User: A glutamate on one strand of my target lies against arginine and tyrosine side chains of an antibody Fv. The target is the putative pterin-4-alpha-carbinolamine dehydratase of Christiangramia forsetii.

Target: MMNKLSEEEIQDKLKKFDGWTYAKKSIHTSFQFENFKEAFTVMTRIAFEAEAQQHHPNWGNVFNELEISLSTHDADGVTEKDFKLARAIEDIVESTN

Starting Fv: VH: QVQLVQSGAEVKKPGASVKVSCKGSGYNLDFLDLHWVRQAPGQRLEWIGEILILADKKKYNQKFKGRVTLTVDISASTAYMELSSLRSEDTAVYYCARLYRRTGIMIWGQGTLVTVSS VL: DVVMTQSPLSLPVTPGEPASISCRSSQSLLKSKGNYRLNWYLQKPGQSPQLLIYGASKRYSGVPDRFSGSGSGTDFTLKISRVEAEDVGVYYCMQSVETPLTFGQGTKVEIK

The predicted pose of the binder on its target:
């Protein structure tokens, strides 16, 4: 749970996460939506889930693009918490389509 | 809309180098998966290489590996492709393009004509 | 490398008539969950390639609904239900399942 994953473990897990990249001690992705309204709707749903998990993204939004970076500060890297949130984010984006 | 704006046409002599720029507007350059492709007159499109900027990972078509260098200036929001030891057969339109890995959408710059002649 | 093969290479058309272009790949272009990495482009004379279809069947924003894509696995088709004069140019398929990215030979569509 608080255990920092090795790069090999991260890359193996990323095989199941299309569009995510490991770099700079974090996993990263971006989404492109039809417009700002859709991006904000998805961000709102993600925000509620992040709060429920008590694990929050580092993210940015410009118009229809949403950039997300996940890491675990206390581990100085990526942990299972980051992948748990990444899965929830993917499920939210998929269900909003 | 995302735009990629490339530098202007170049005329070079054999043996010289050319550096083509590709500027992204309005977005964080770090998240780009940026590709370079060329099209010689009457020829099919040919992939040159890729830079995944966030990870600083580069891949080159084996045909160009020794002659191509892909770089990025984050502060200027600009990527570069440098092709050295130019030959007449390098005459082509050179494109940068952004690949959206989630969808496979690929959006192209306007192209840069590089002419290599004596 | 994934080999992309288009047919026909030349397609003279009469305006108002349908047109169809085939693209075959040397391996599956499936990425995940029915998602294919097959794009169709139109390159008009003197212009860069313009995206028409992505994901084998999804129309890009602003593309007229007379353009449609279909197919799966290794066999894909672009259809134009009613060809217009502005549709002339060279059509390319492209795969992005792996690098190097590879393109079909092109299909030149012209008014006869």
């Amino acid at each position: 749970m608080m255990n920092k994953l090795s790069e090999e473990e991260i890359q193996d897990k990323l095989k199941k996460f299309d569009g995510w990249t490991y770099a700079k001690k974090s996993i990263h992705t971006s989404f492109q939506f039809e417009n700002f309204k859709e991006a904000f709707t998805v961000m709102t749903r993600i925000a509620f889930e992040a709060e429920a998990q008590q694990h929050h993204p580092n993210w940015g939004n410009v118009f229809n693009e949403l950039e997300i970076s996940l890491s675990t500060h206390d581990a100085d890297g990526v942990t299972e918490k980051d992948f748990k949130l990444a899965r929830a984010i993917e499920d939210i984006v998929e269900s909003t389509n | 809309q995302v735009q990629l704006v490339q530098s202007g046409a170049e005329v070079k002599k054999p043996g010289a180098s050319v550096k083509v720029s590709c500027k992204g507007s309005g977005y964080n350059l770090d998240f780009l998966d940026l590709h370079w492709v060329r099209q010689a007159p009457g020829q099919r499109l040919e992939w040159i290489g890729e830079i995944l900027i966030l990870a600083d990972k580069k891949k080159y078509n084996q045909k160009f590996k020794g002659r191509v260098t892909l770089t990025v200036d984050i502060s200027a929001s600009t990527a570069y492709m440098e092709l050295s030891s130019l030959r007449s057969e390098d005459t082509a339109v050179y494109y940068c393009a952004r690949l959206y890995r989630r969808t496979g959408i690929m959006i192209w710059g306007q192209g840069t004509l590089v002419t290599v002649s004596s | 490398d994934v080999v992309m093969t288009q047919s026909p290479l030349s397609l003279p058309v009469t305006p108002g008539e349908p047109a169809s272009i085939s693209c075959r790949s040397s391996q599956s272009l499936l990425k995940s969950k029915g998602n294919y990495r097959l794009n169709w482009y139109l390159q008009k004379p003197g212009q860069s390639p313009q995206l028409l279809i992505y994901g084998a069947s999804k129309r890009y924003s602003g593309v007229p609904d007379r353009f449609s894509g279909s197919g799966s696995g290794t066999d894909f088709t672009l259809k134009i239900s009613r060809v217009e004069a502005e549709d002339v140019g060279v059509y390319y398929c492209m795969q992005s399942v792996e690098t190097p990215l590879t393109f079909g030979q092109g299909t030149k569509v012209e008014i006869k």

Reply: That is target E65, which meets HC Y27, R98 and Y100. HC and LC mark the antibody's heavy and light chains, each numbered sequentially. The structures are modelled, so every binding effect is a prediction, not a measurement.

User: HC R102 in CDR-H3 touches target T29, S30 and F31 and salt-bridges E90; LC N35 has no steady partner. Would HC R to Q at position 102, with LC N to K at position 35, help or hurt?

Reply: Help, as modelled, making this the best design so far. HC Q102 hydrogen-bonds target T29, E90 and the D18 backbone, while LC K35 salt-bridges target E94. Engaging both helix glutamates may explain the gain.

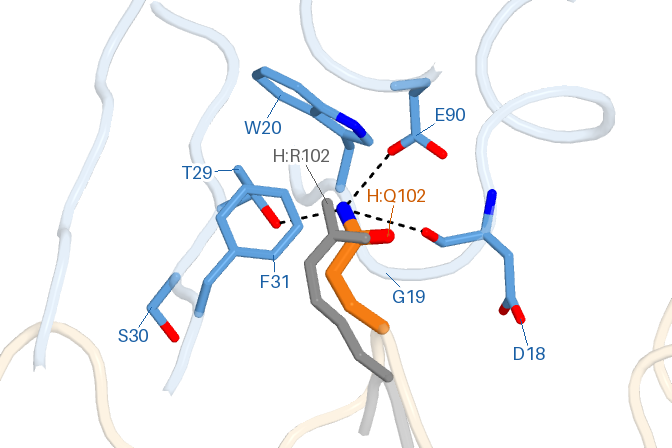
HC R to Q at position 102 near target T29 and E90, with the old side chain gray, the new orange and target residues blue. The close-ups each come from a single predicted structure, whose polar contacts are dashed; the text goes by what most predictions agree on, which may be fewer bonds.

User: Rate HC Y to R at position 27 and L to N at position 54. The tyrosine grazes target E65; the leucine rests on H28.

Reply: Very harmful, most likely. No reliable pose emerges, so contacts cannot explain it.

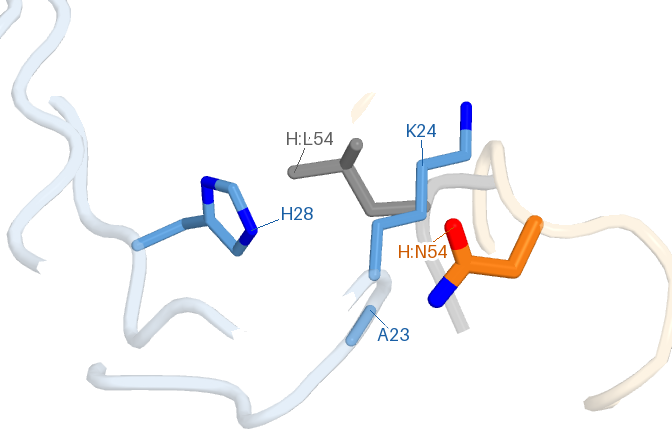
HC L to N at position 54, overlaid on the earlier pose, near target A23, K24 and H28.

User: What is the expected effect of HC N to K at position 28 and R to N at position 101, with LC K to N at position 31 and K to Q at position 58? The first three touch target E67, G19/T21 and D18 respectively.

Reply: Expected to diminish binding. Hydrogen bonds to target E67, T21, S30 and Q32 disappear, probably outweighing new contacts with D18 and E90.

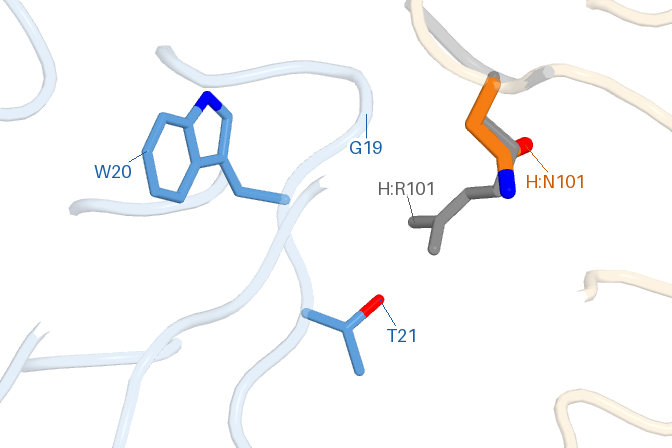
HC R to N at position 101 near target G19 and T21.

User: Would HC L to D at position 52, L to I at position 54, R to F at position 101 and Q to T at position 102 strengthen the grip? The originals contact target G19, T21, H28 and E90, among others.

Reply: No, the predicted grip is far weaker. With no dependable pose, the cause stays open.

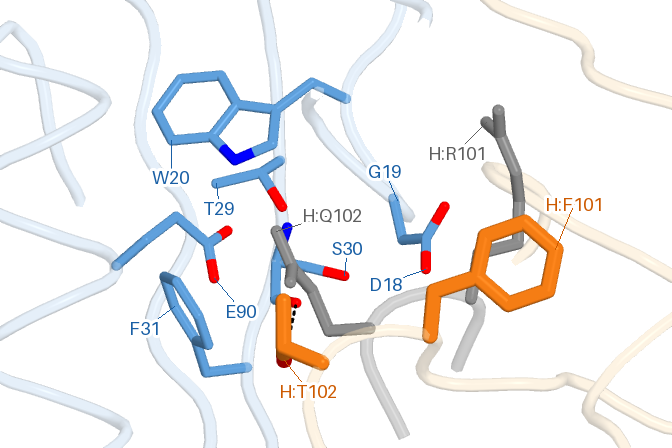
HC Q to T at position 102 and R to F at position 101 near target G19 and E90.

User: Would HC L to D at position 54, Y to N at position 100 and Q to N at position 102, with LC Y to T at position 60, help or hurt? Their target partners include H28, Q32/E65, E90 and Q32 respectively.

Reply: Hurt badly, by prediction. The pose shifts, and although HC D54 pairs with target K24, the shorter side chains let go of Q32, E65 and E90. Reach probably matters here.

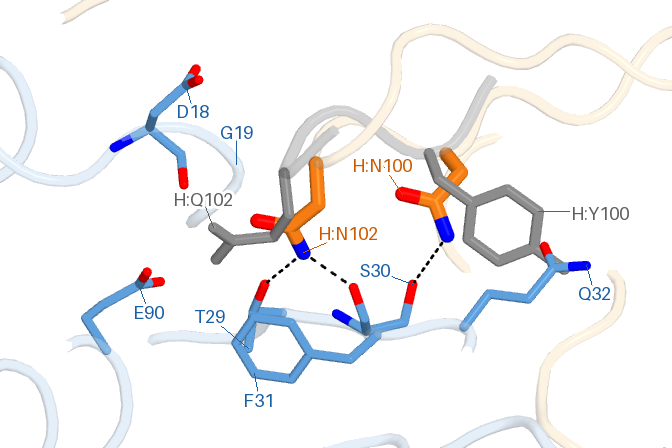
HC Q to N at position 102 and Y to N at position 100 near target Q32 and E90.

User: Rate HC R to K at position 98 with LC R to S at position 37. These arginines salt-bridge target E65 and D18 respectively.

Reply: Harmful, most likely. HC K98 still hydrogen-bonds target S30, but both bridges vanish. Charge alone may not replace arginine's broad, forked tip.

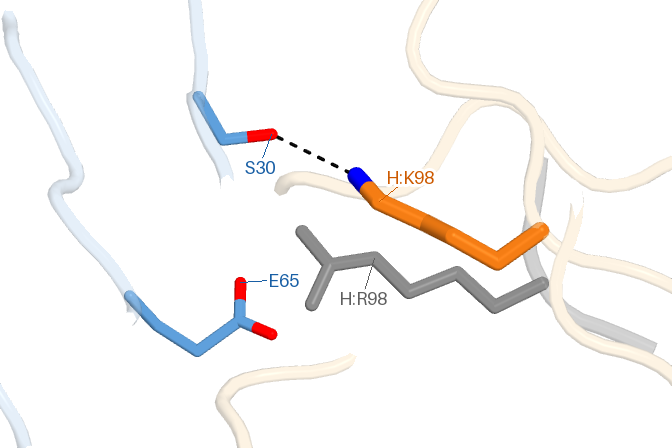
HC R to K at position 98 near target S30 and E65.

User: What should I expect from HC L to I at position 54 and I to K at position 105? The old residues lean on target H28 and skim Q32 respectively.

Reply: Enhanced binding is expected, and both changes carry forward. HC I54 fits against target T21, A23 and H28, and HC K105 hydrogen-bonds the target's Q32 backbone. Either could supply the gain.

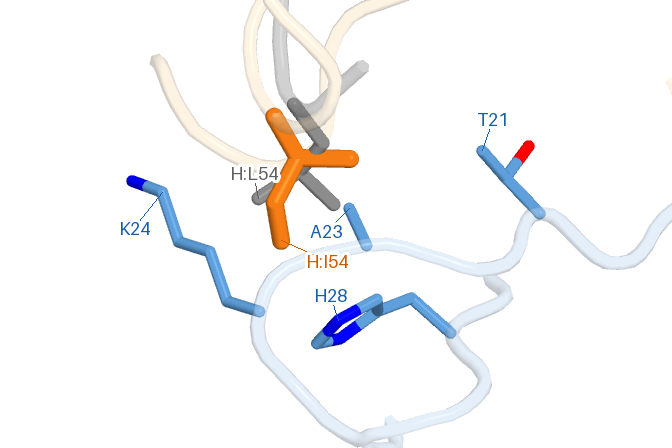
HC L to I at position 54 near target T21, A23 and H28.

User: Would HC F to V at position 31 with LC R to N at position 37 tighten the hold? The ring covers target H28, T29, S30 and E67; the arginine now only brushes D18.

Reply: No, the modelled hold weakens. HC V31 retains only target E67, and is probably too small to span these strands.

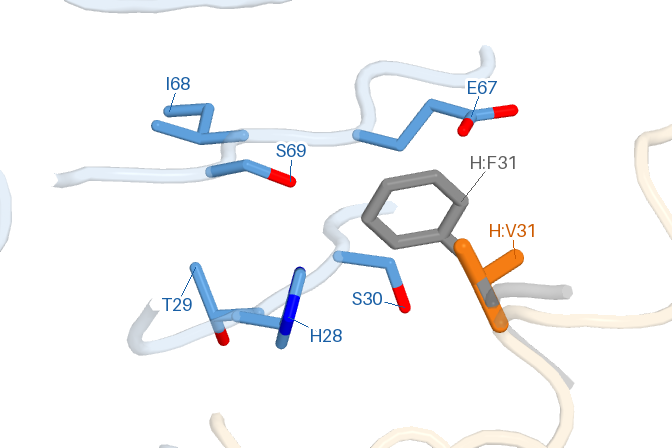
HC F to V at position 31 near target H28, S30 and E67.

User: Would HC F to Y at position 31, on that same patch, help or hurt alongside HC Y to N at position 27, whose ring meets target E65?

Reply: Neither, really, in the prediction, so neither is kept. HC Y31 holds target H28 and E67 and hydrogen-bonds S69, perhaps offsetting the lost packing on T29, S30 and E65.

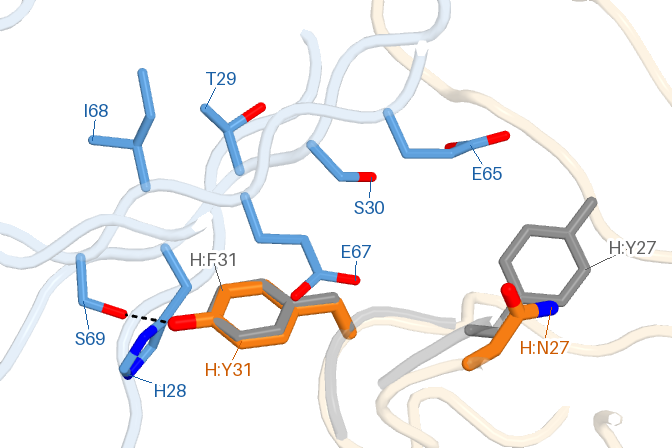
HC F to Y at position 31 and Y to N at position 27 near target E65, E67 and S69.

User: Rate HC D to I at position 33 and Q to K at position 102. The aspartate has no steady contact; the glutamine hydrogen-bonds target T29 and E90.

Reply: Very harmful, most likely. HC K102 salt-bridges target E90, while HC R98 loses target S30 and HC Y100 loses target F31. Those shifts hardly explain so large a drop; removing the aspartate might disturb the antibody's loops.

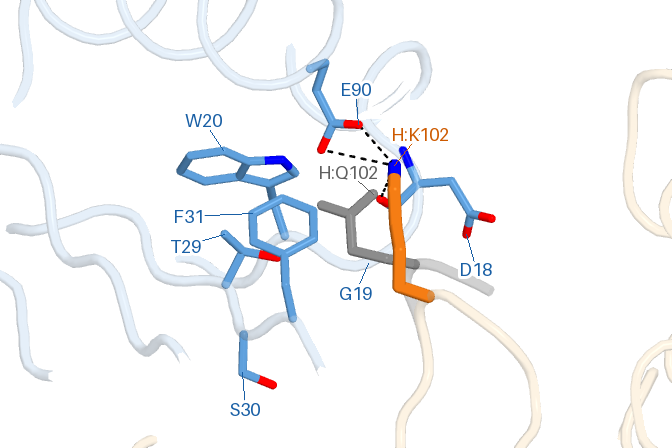
HC Q to K at position 102 near target D18, F31 and E90.

User: What is expected from HC D to E at position 30 and Q to H at position 102, with LC K to S at position 31 and L to F at position 101? Besides the glutamine, only the lysine has a steady partner, target D18.

Reply: Essentially no effect is expected, and the mutant is set aside. HC H102 preserves the hydrogen bonds to target T29 and E90, suggesting histidine can stand in. A salt bridge gained at target K24 may balance the one lost at D18.

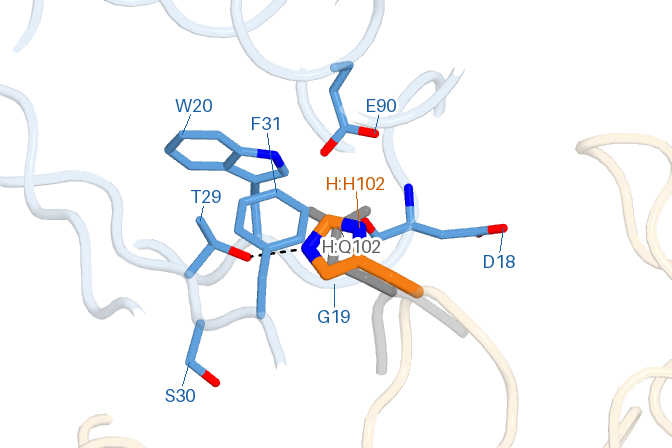
HC Q to H at position 102 near target T29 and E90.

User: Would HC L to I at position 29, L to G at position 32, L to Y at position 99 and R to Q at position 101 strengthen the grip? Only the arginine makes steady contact, hydrogen-bonding target T21.

Reply: Yes, predicted binding strengthens, giving the best design so far. HC Q101 settles on target G19, the HC N28 backbone hydrogen-bonds target E67, and LC S32 bonds target D18. The other changed residues stay clear of the target and may reshape the loops.

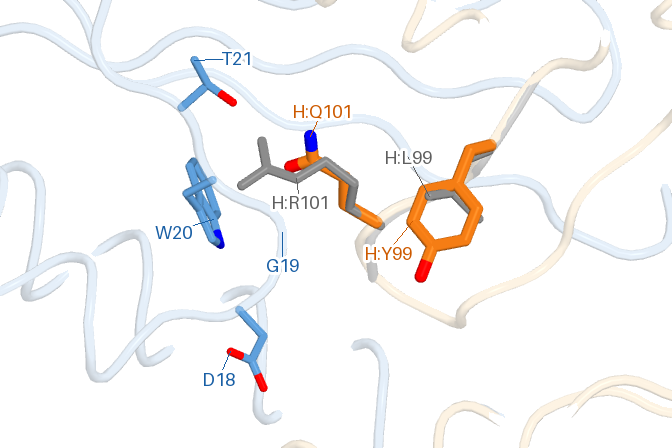
HC R to Q at position 101 and L to Y at position 99 near target G19 and T21.

User: Would HC N to S at position 28, F to Y at position 31 and R to Y at position 98, with LC S to V at position 61, help or hurt? The originals meet target E67, the H28 patch, S30/E65 and, faintly, E34.

Reply: Hurt greatly, as computed. HC Y98 only grazes target S30 and cannot salt-bridge E65. That loss is the likeliest cause, since HC S28 keeps its backbone bond and HC Y31 also appears in a neutral mutant.

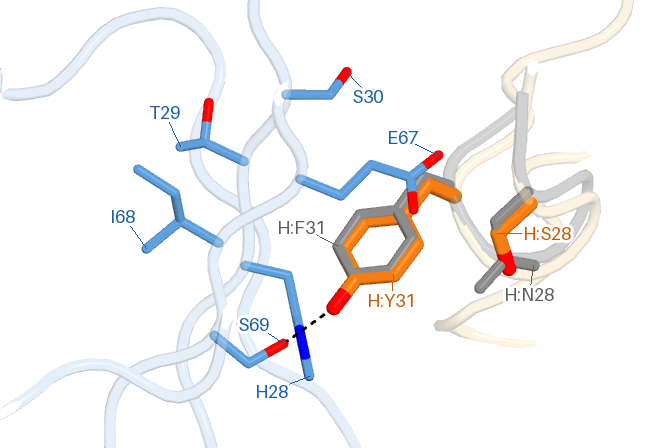
HC F to Y at position 31 and N to S at position 28 near target H28, E67 and S69.

User: Rate HC G to E at position 26, N to T at position 28, L to I at position 52 and A to G at position 55. In order, the originals graze target V62/E65, bond E67, rest on T21 and skim T21 through A23.

Reply: Very harmful, most likely. HC I52 keeps target T21, but the E67 bond goes, along with some aromatic packing. Target E65 may repel the added glutamate.

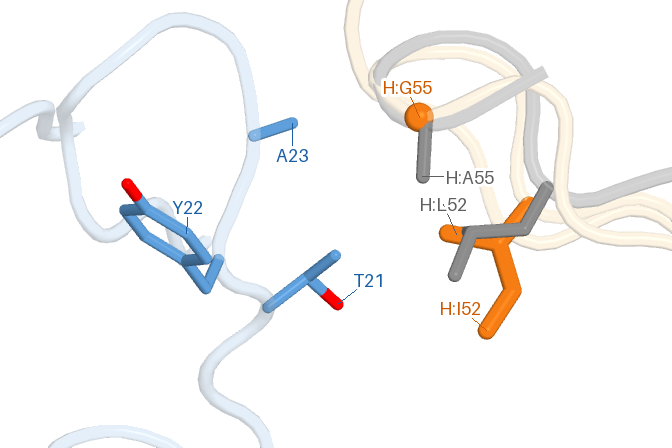
HC L to I at position 52 and A to G at position 55 near target T21, Y22 and A23.

User: What is the expected effect of HC G to R at position 26, Y to D at position 27 and I to L at position 54, with LC K to Q at position 35? Their target partners are V62/E65 (faintly), E65, T21/H28 and E94.

Reply: Expected to diminish binding sharply. Despite packing at target V62 and K24, the changed residues lose E65, T21 and the E94 salt bridge. An acid near E65 may again contribute.

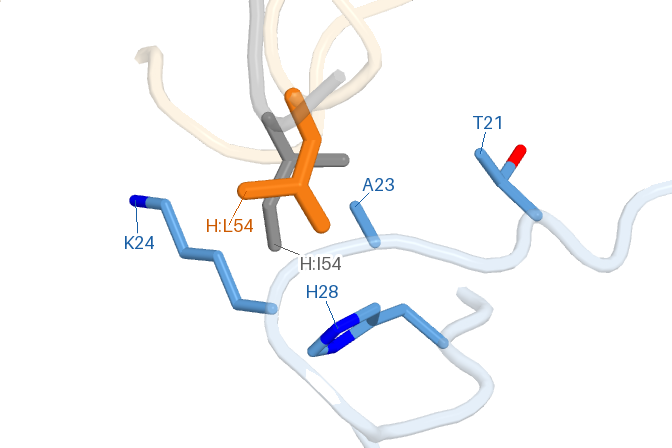
HC I to L at position 54 near target T21, K24 and H28.

User: Which design is best overall?

Reply: The one combining HC I29, G32, I54, Y99, Q101, Q102 and K105 with LC K35. Its predicted binding is far better than the start's, with a confidently modelled interface.

Final Fv: VH: QVQLVQSGAEVKKPGASVKVSCKGSGYNIDFGDLHWVRQAPGQRLEWIGEILIIADKKKYNQKFKGRVTLTVDISASTAYMELSSLRSEDTAVYYCARYYQQTGKMIWGQGTLVTVSS VL: DVVMTQSPLSLPVTPGEPASISCRSSQSLLKSKGKYRLNWYLQKPGQSPQLLIYGASKRYSGVPDRFSGSGSGTDFTLKISRVEAEDVGVYYCMQSVETPLTFGQGTKVEIK

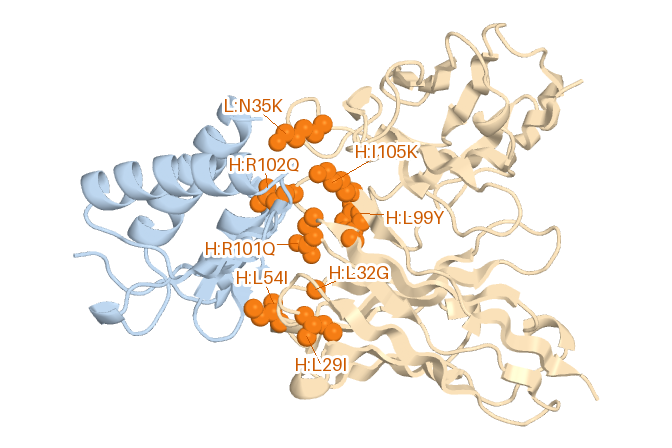
The final complex, target pale blue and binder pale orange, with side chains that differ from the start as orange spheres.

User: What does this target want from a binder?

Reply: The predictions favor matching its acidic surface with well-placed bases and hydrogen-bond donors: HC R98 and Y100 at target E65, LC K35 at target E94, and glutamine or histidine at HC 102 for target T29 and E90. They also favor an aromatic ring at HC 31 across the strands, isoleucine at HC 54 against target T21 and H28, and HC K105 and LC Y60 bonding target Q32.

They disfavor shortening HC 31, 98, 100 or 102, and adding acids at HC 26 or 27. A new salt bridge alone does not ensure a predicted gain. Because every mutant combines changes, each preference remains an inference.